The target is phosphoribosyl-AMP cyclohydrolase.

Target sequence: MITIDFQKMGGLIPAIIQDHATNEVLMVAFMDEKTLNLTLESGKTWFFSRSRNKYWMKGEESGNTQEVVEVLTDCDADAVVIKVKQNGPAACHTGNRSCFYVRWEDGQWVEHSEPLFDPAEVYKK

Starting minibinder sequence: HLSPEEIVRRAREINAELLRILKAEELDEAELREFFRRTLRENGLLFADMFLEYLDYLYDKYPDDPRLQAHIERAHEILEEALREQ

In silico complex, binder last:
């Protein structure tokens, strides 16, 4: 069993937030044990901000939330990559339609990676 | 284009250097300013949110260390100056 190692960075680990469909890095943050647990339990990314209630869900006010699709850690368990579906204006940068490429089915991600239409043809930019 | 592994490596190196500068007996503001400038020059805005989050976290984590808190407050100002230069 792997236990996440928060001790290497004084209670924090690096968290790489990637778009689940393209692997584009959306942001880099640190998570402590509380924010990581909130993220895993809620299925949406949580971060630390002193100006907010210390722990806050990304996009809770704007609606640009980040839905967790997959969480990966490295062999040392001292960093995480969190693949998300980015909601809101910054979502769906894959170019075709809203972010419905991947389904969570029966406790597994089932990738539906083929766009239903080509946005260059539909939206004419 | 950076792999996640390279991003993690950079984040750790950046965190360790920032913490060293903040924990020094005297805050070397010129060193800190060059640290932020170099990091932003080399990485763009990739780590900008990380810096803001980390400074807030440290400020809250050490409420009884006024020297460190003063260093963190000054670091916020220097970071904001470096970000405006972008």
């Amino acid at each position: 069993m792997i236990t996440i190692d928060f001790q290497k960075m004084g209670g924090l680990i690096p968290a790489i937030i990637q778009d689940h469909a393209t692997n584009e890095v959306l942001m880099v943050a640190f998570m402590d044990e509380k924010t990581l647990n909130l993220t895993l339990e809620s299925g949406k990314t949580w971060f630390f901000s002193r100006s907010r209630n210390k722990y806050w869900m990304k996009g809770e006010e704007s609606g640009n939330t980040q839905e967790v699709v997959e969480v990966l850690t490295d062999c040392d368990a001292d960093a995480v990559v969190i693949k998300v579906k980015q909601n809101g204006p910054a979502a769906c940068h894959t170019g075709n339609r809203s972010c419905f490429y991947v389904r969570w089915e029966d406790g597994q991600w089932v990738e539906h990676s083929e766009p239903l239409f080509d946005p260059a043809e539909v939206y004419k930019k | 284009h950076l792999s996640p592994e390279e991003i993690v490596r950079r984040a750790r190196e950046i965190n360790a250097e920032l913490l060293r500068i903040l924990k020094a007996e005297e805050l070397d503001e010129a060193e800190l300013r060059e640290f932020f400038r170099r990091t932003l020059r080399e990485n763009g805005l990739l780590f900008a949110d990380m810096f803001l989050e980390y400074l807030d976290y440290l400020y809250d984590k050490y409420p009884d260390d006024p020297r460190l808190q003063a260093h963190i407050e000054r670091a916020h100002e220097i970071l904001e100056e470096a970000l405006r230069e972008q």

All structures and effects on binding described here are computed predictions, not laboratory measurements.

## Variant 1: L52Q

Binder L52, in helix 3, has no consistent contact with the target. After L52Q, the predicted affinity is about the same. Glutamine finds no lasting partner either, which may explain the tolerance. The starting design remains the running best.

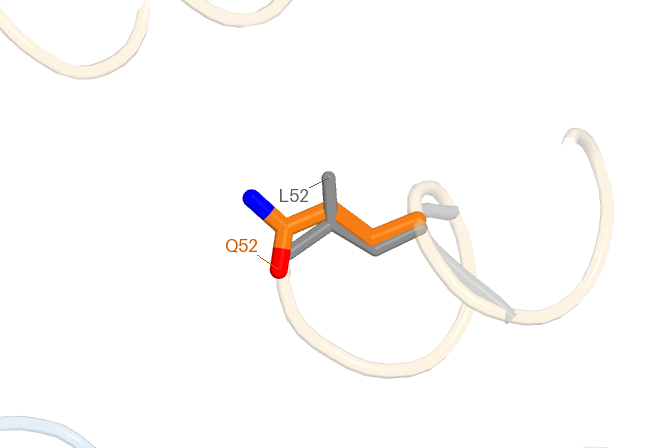
L52Q, with the old side chain gray and the new one orange; target residues, blue in close-ups, are too distant to appear here. In every panel, a dashed line is a polar contact in that particular model; the text goes by what most predictions agree on, which may be fewer bonds.

## Variant 2: D60Q

D60 in binder helix 3 lies against target F48 and forms a salt bridge with target K54. With D60Q, the binder is predicted to bind less strongly. It cannot be placed reliably on the target, plausibly because a neutral amide cannot preserve the charge pair.

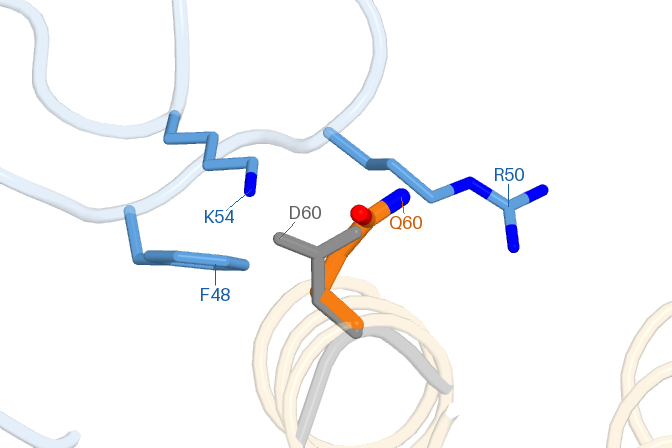
D60Q laid onto the earlier pose, beside target F48, R50 and K54.

## Variant 3: Y57V

Binder Y57, also in helix 3, touches target L12, D32 and F48. The Y57V mutant looks like a step backward in the predictions. Its binding position is uncertain; valine is probably too short to span the surface that tyrosine covers.

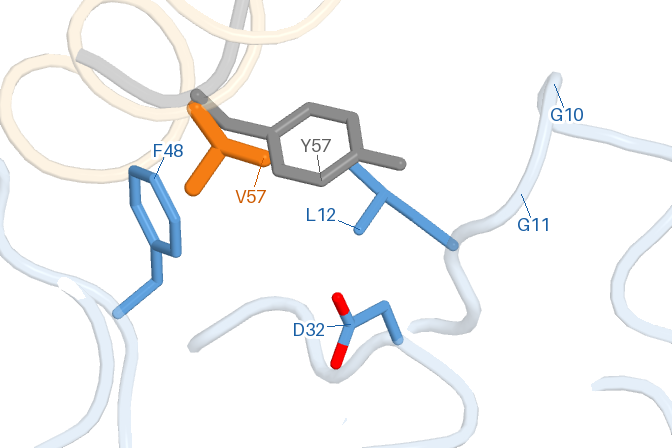
Y57V laid onto the earlier pose, near target L12, D32 and F48.

## Variant 4: L52Q and Y62N

L52Q is paired with Y62N in a binder loop, and neither original residue steadily contacts the target. The pair is expected to raise affinity and becomes the running best. Neither new residue engages the target, so contacts do not explain the gain. Since L52Q alone changes little, Y62N probably contributes, by itself or together with Q52.

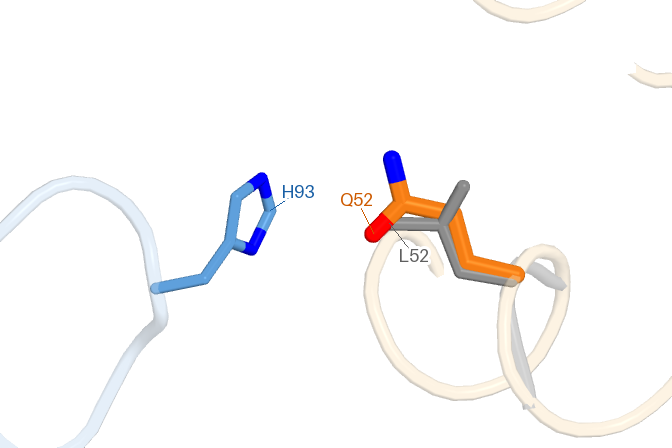
L52Q near target H93, with the old binder laid onto the new pose.

## Variant 5: D56T

In binder helix 3, D56 rests against target F48 and R50 and hydrogen-bonds to the R50 backbone. After D56T, the computed affinity is far lower than that of the running best. No dependable bound arrangement emerges. Threonine's branched, neutral side chain may be unable to reproduce the carboxylate's hydrogen bond.

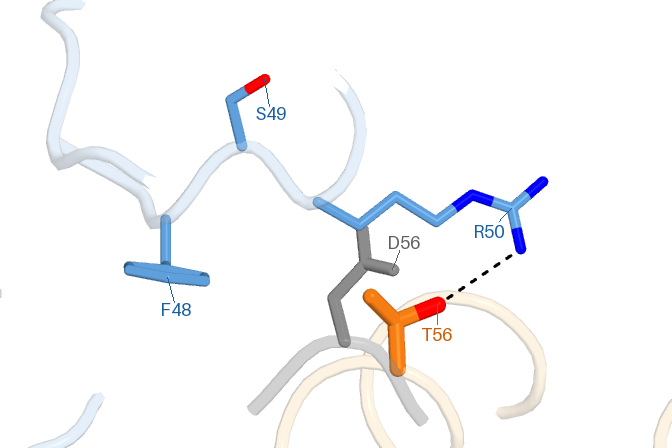
D56T with target F48, S49 and R50.

## Variant 6: M50L and L83A

Binder M50 in helix 3 covers target V28, A29 and F30, whereas L83 in helix 4 has no regular target partner. With M50L and L83A, the binder is predicted to bind far less strongly. Its placement is unresolved. Branched leucine may fit this hydrophobic patch less well than flexible methionine, but L83A could also weaken the binder's fold.

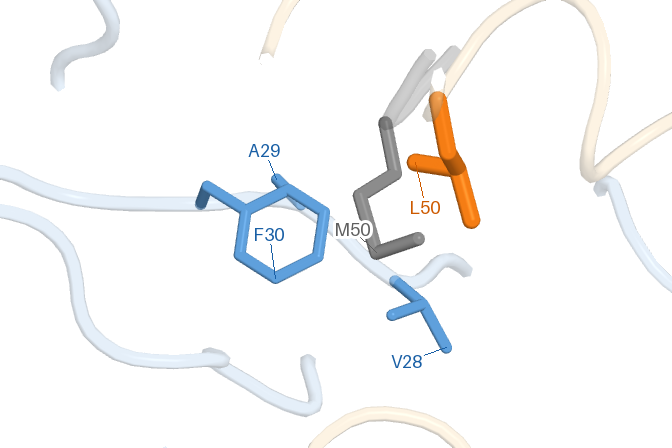
M50L with target V28, A29 and F30.

## Variant 7: R12K and M50V

R12 in binder helix 1 touches target M9 and P14, sits near the like-charged K8, and holds target D78 through a salt bridge and a backbone hydrogen bond. R12K comes with M50V, which shortens the side chain over target V28, A29 and F30. The double mutant looks like a large step backward in predicted binding, with no reliable placement. Lysine keeps the charge but not arginine's hydrogen-bonding geometry, and valine loses reach; either could be responsible.

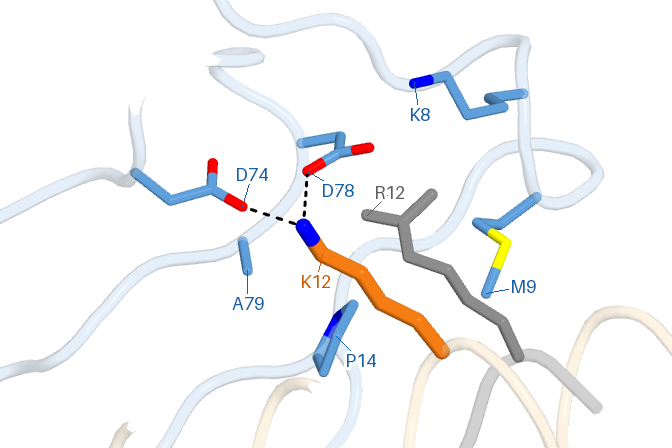
R12K among target residues including K8, M9, P14 and D78.

## Variant 8: V8R and E53R

Binder V8 in helix 1 meets target P14, I16 and A79, while E53 in helix 3 touches target F30 and F48 and hydrogen-bonds to their backbones. V8R with E53R is expected to leave affinity roughly intact. However, the binder sits differently: R8 meets target G95, N96 and S113, and R53 meets target M27 and W56. The result therefore does not show that the original site accepts arginines, and neither mutation is kept.

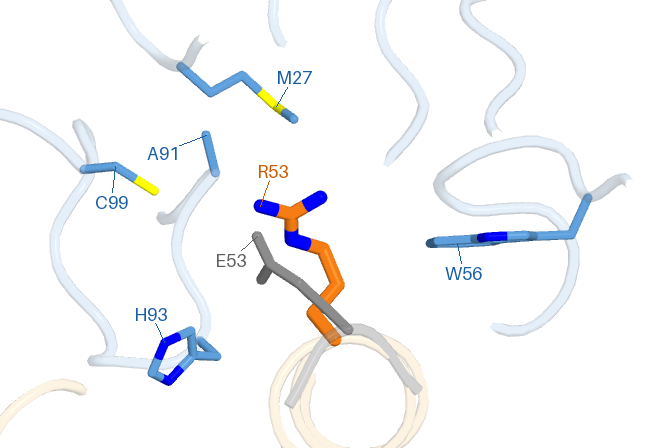
E53R near target M27, W56 and H93, with the old binder laid onto the new pose.

## Variant 9: D56E

D56E lengthens the binder's acidic side chain beside target F48 and R50. After this mutation, the modelled affinity is far lower. E56 keeps the hydrogen bond to the R50 backbone but leaves F48. Binder P4, R12 and E53 lose contact with target V81, M9 and F48, respectively, although R12 gains a salt bridge to target D74. The extra length appears to disturb the wider interface despite the conserved charge.

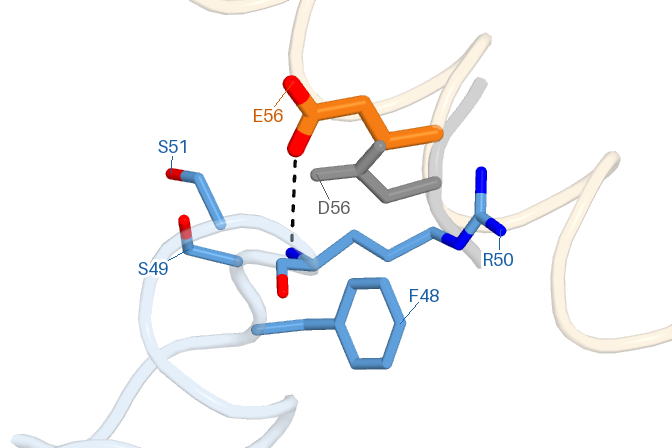
D56E with target F48, S49, R50 and S51.

## Variant 10: Y54W

Y54 in binder helix 3 sits against target L12 and F30. With Y54W, the binder is predicted to bind less strongly. Tryptophan touches the same residues, so the contacts offer no clear cause, though its larger ring may fit less comfortably.

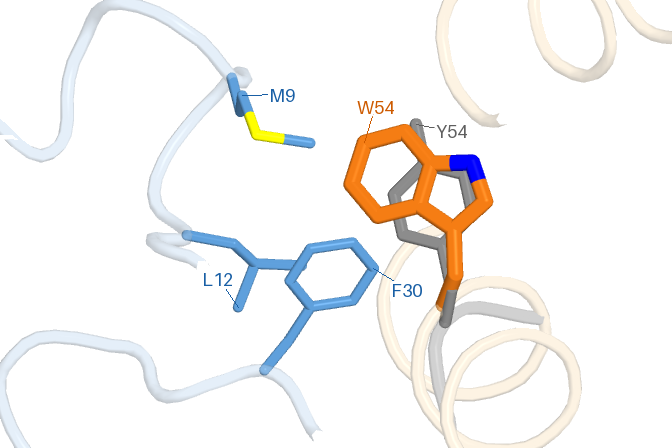
Y54W with target M9, L12 and F30.

## Variant 11: A48Q and Y54I

In binder helix 3, A48 only grazes target H93, while Y54 meets target L12 and F30. The mutant carrying A48Q and Y54I looks like a major setback in the predictions. Its bound position is uncertain. Together with Y54W, this suggests a preference for tyrosine's shape, but A48Q may share the blame.

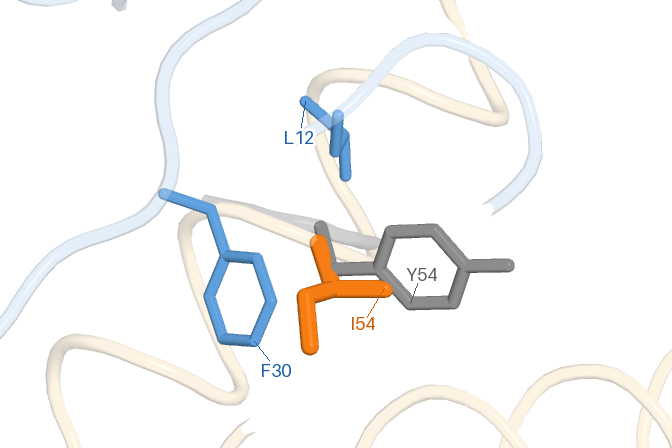
Y54I with target L12 and F30.

## Variant 12: F47W

Binder F47 in helix 3 contacts target V28. F47W is expected to lower affinity sharply. The variant has no well-defined placement, possibly because the larger indole crowds the interface or the binder's own helices.

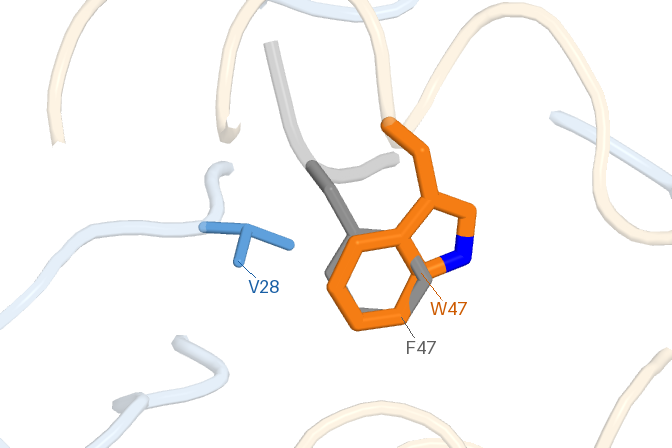
F47W with target V28.

## Variant 13: I7L and D56N

I7 in binder helix 1 contacts target I16, V25 and V28, and D56 engages target F48 and R50. After I7L and D56N, the predicted affinity is far lower. The binder shifts: L7 loses V28, and N56 loses F48 and the hydrogen bond to R50. Binder E53, Y59 and D60 also part from target F30, R50 and F48, respectively. The other substitutions of D56 make D56N a likely contributor, but its effect is not isolated.

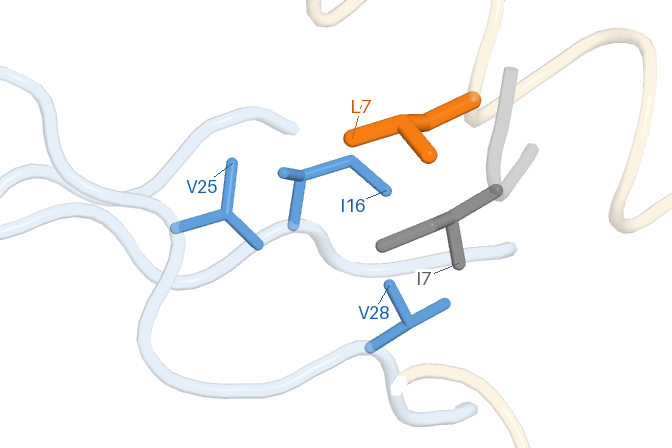
I7L with target I16, V25 and V28.

## Variant 14: L45S

Binder L45 in helix 3 makes only glancing contact with target T94. With L45S, the binder is expected to bind far less strongly. Serine has no lasting target contact. So small a change at the interface hardly explains the drop; leucine may instead support the binder's helix.

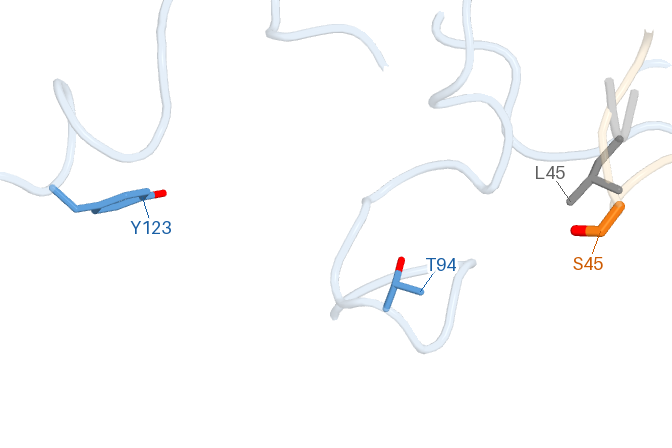
L45S with target T94 and Y123.

## Variant 15: L46V

The neighboring binder residue, L46, leans on target V28. The L46V mutant looks like a large step backward in computed binding. It cannot be positioned with confidence, perhaps because valine reaches less far and favors a helix less than leucine does.

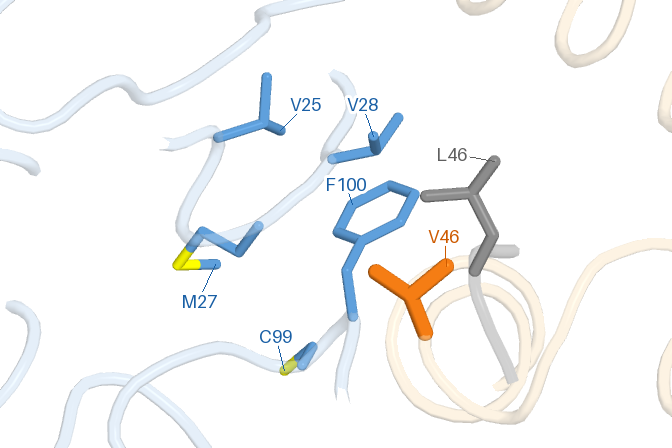
L46V among target residues including V25, M27 and V28.

## Variant 16: I14A

I14 in binder helix 1 has no persistent target contact. I14A is expected to raise affinity and joins L52Q and Y62N in the running best. A14 does not engage the target either, but binder L46 gains target V25 and M27, while E53 loses its packing against target F30. The benefit seems indirect, with the smaller side chain perhaps letting the helices settle differently.

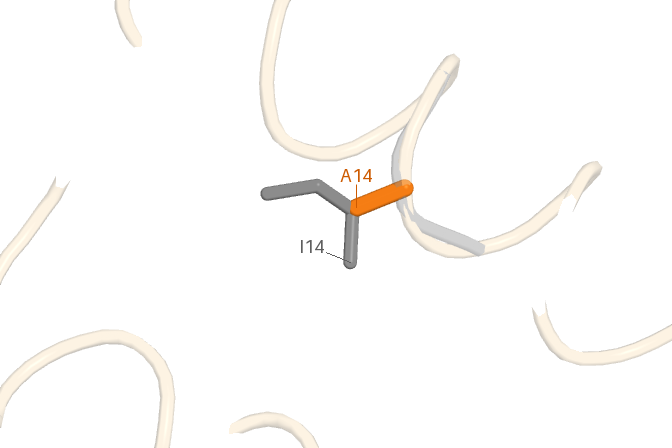
I14A, with no target residue near enough to be drawn.

## Variant 17: A11V

In the running best, A11 of helix 1 just brushes target V28 and F30. After A11V, the predicted affinity is higher, and the mutation is kept. Valine rests against target P14 and F30, probably filling hydrophobic space that alanine leaves open. Binder E53 regains target F30, and Y57 adds target F30 and M31. In exchange, binder L46, F47 and E53 lose their packing with target V25, V28 and F48, respectively.

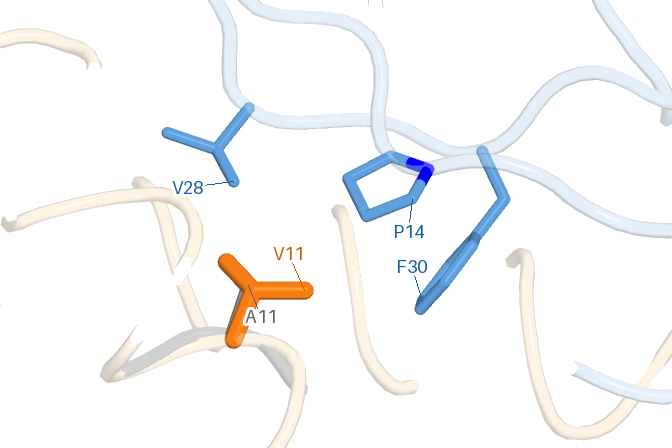
A11V with target P14, V28 and F30.

## The resulting design

The best design overall carries A11V, I14A, L52Q and Y62N. It ranks far above the start in predicted binding, and its interface is modelled with confidence.

Final sequence: HLSPEEIVRRVREANAELLRILKAEELDEAELREFFRRTLRENGLLFADMFQEYLDYLYDKNPDDPRLQAHIERAHEILEEALREQ

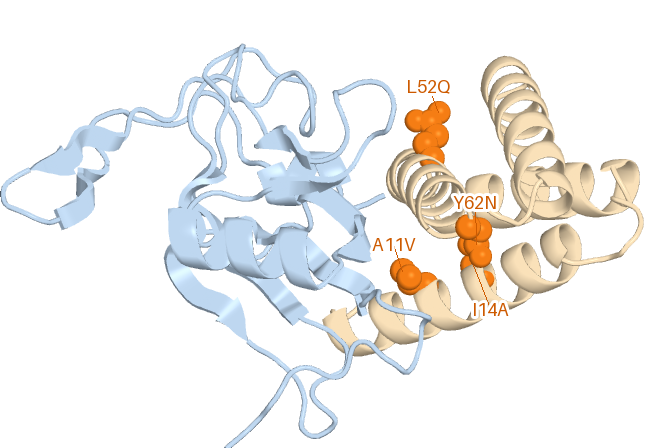
The whole final complex, with the target pale blue, the binder pale orange and the side chains that differ from the start as orange spheres.

## What the target wants from a binder

The predictions favor a hydrophobic center supplied by binder helices 1 and 3. In helix 1, aliphatic I7, V8 and V11 cover target P14, I16, V28 and F30, with valine preferred over alanine at position 11. In helix 3, L46 and M50 lie along target M27 to F30, while the aromatic Y54 and Y57 meet target L12 and F30. Y57 also hydrogen-bonds to target T35 and the D32 backbone.

Around this center, the predictions favor well-matched charged groups. Binder position 56 does best as aspartate, which meets both target F48 and the R50 backbone, and position 60 as an acid paired with target K54. Binder R12, K61 and E73 form salt bridges with target D78, D32 and R50, respectively, although their individual contributions are not isolated.

The predictions disfavor replacing binder D56, even with glutamate, neutralizing D60, shortening L46 or Y57 to valine, and placing tryptophan at 47 or 54. Keeping I7, R12 and M50 is prudent, though that evidence comes from paired mutations. Positions with little or no target contact also matter: the predictions favor leucine over serine at 45, alanine over isoleucine at 14, and N62 together with Q52.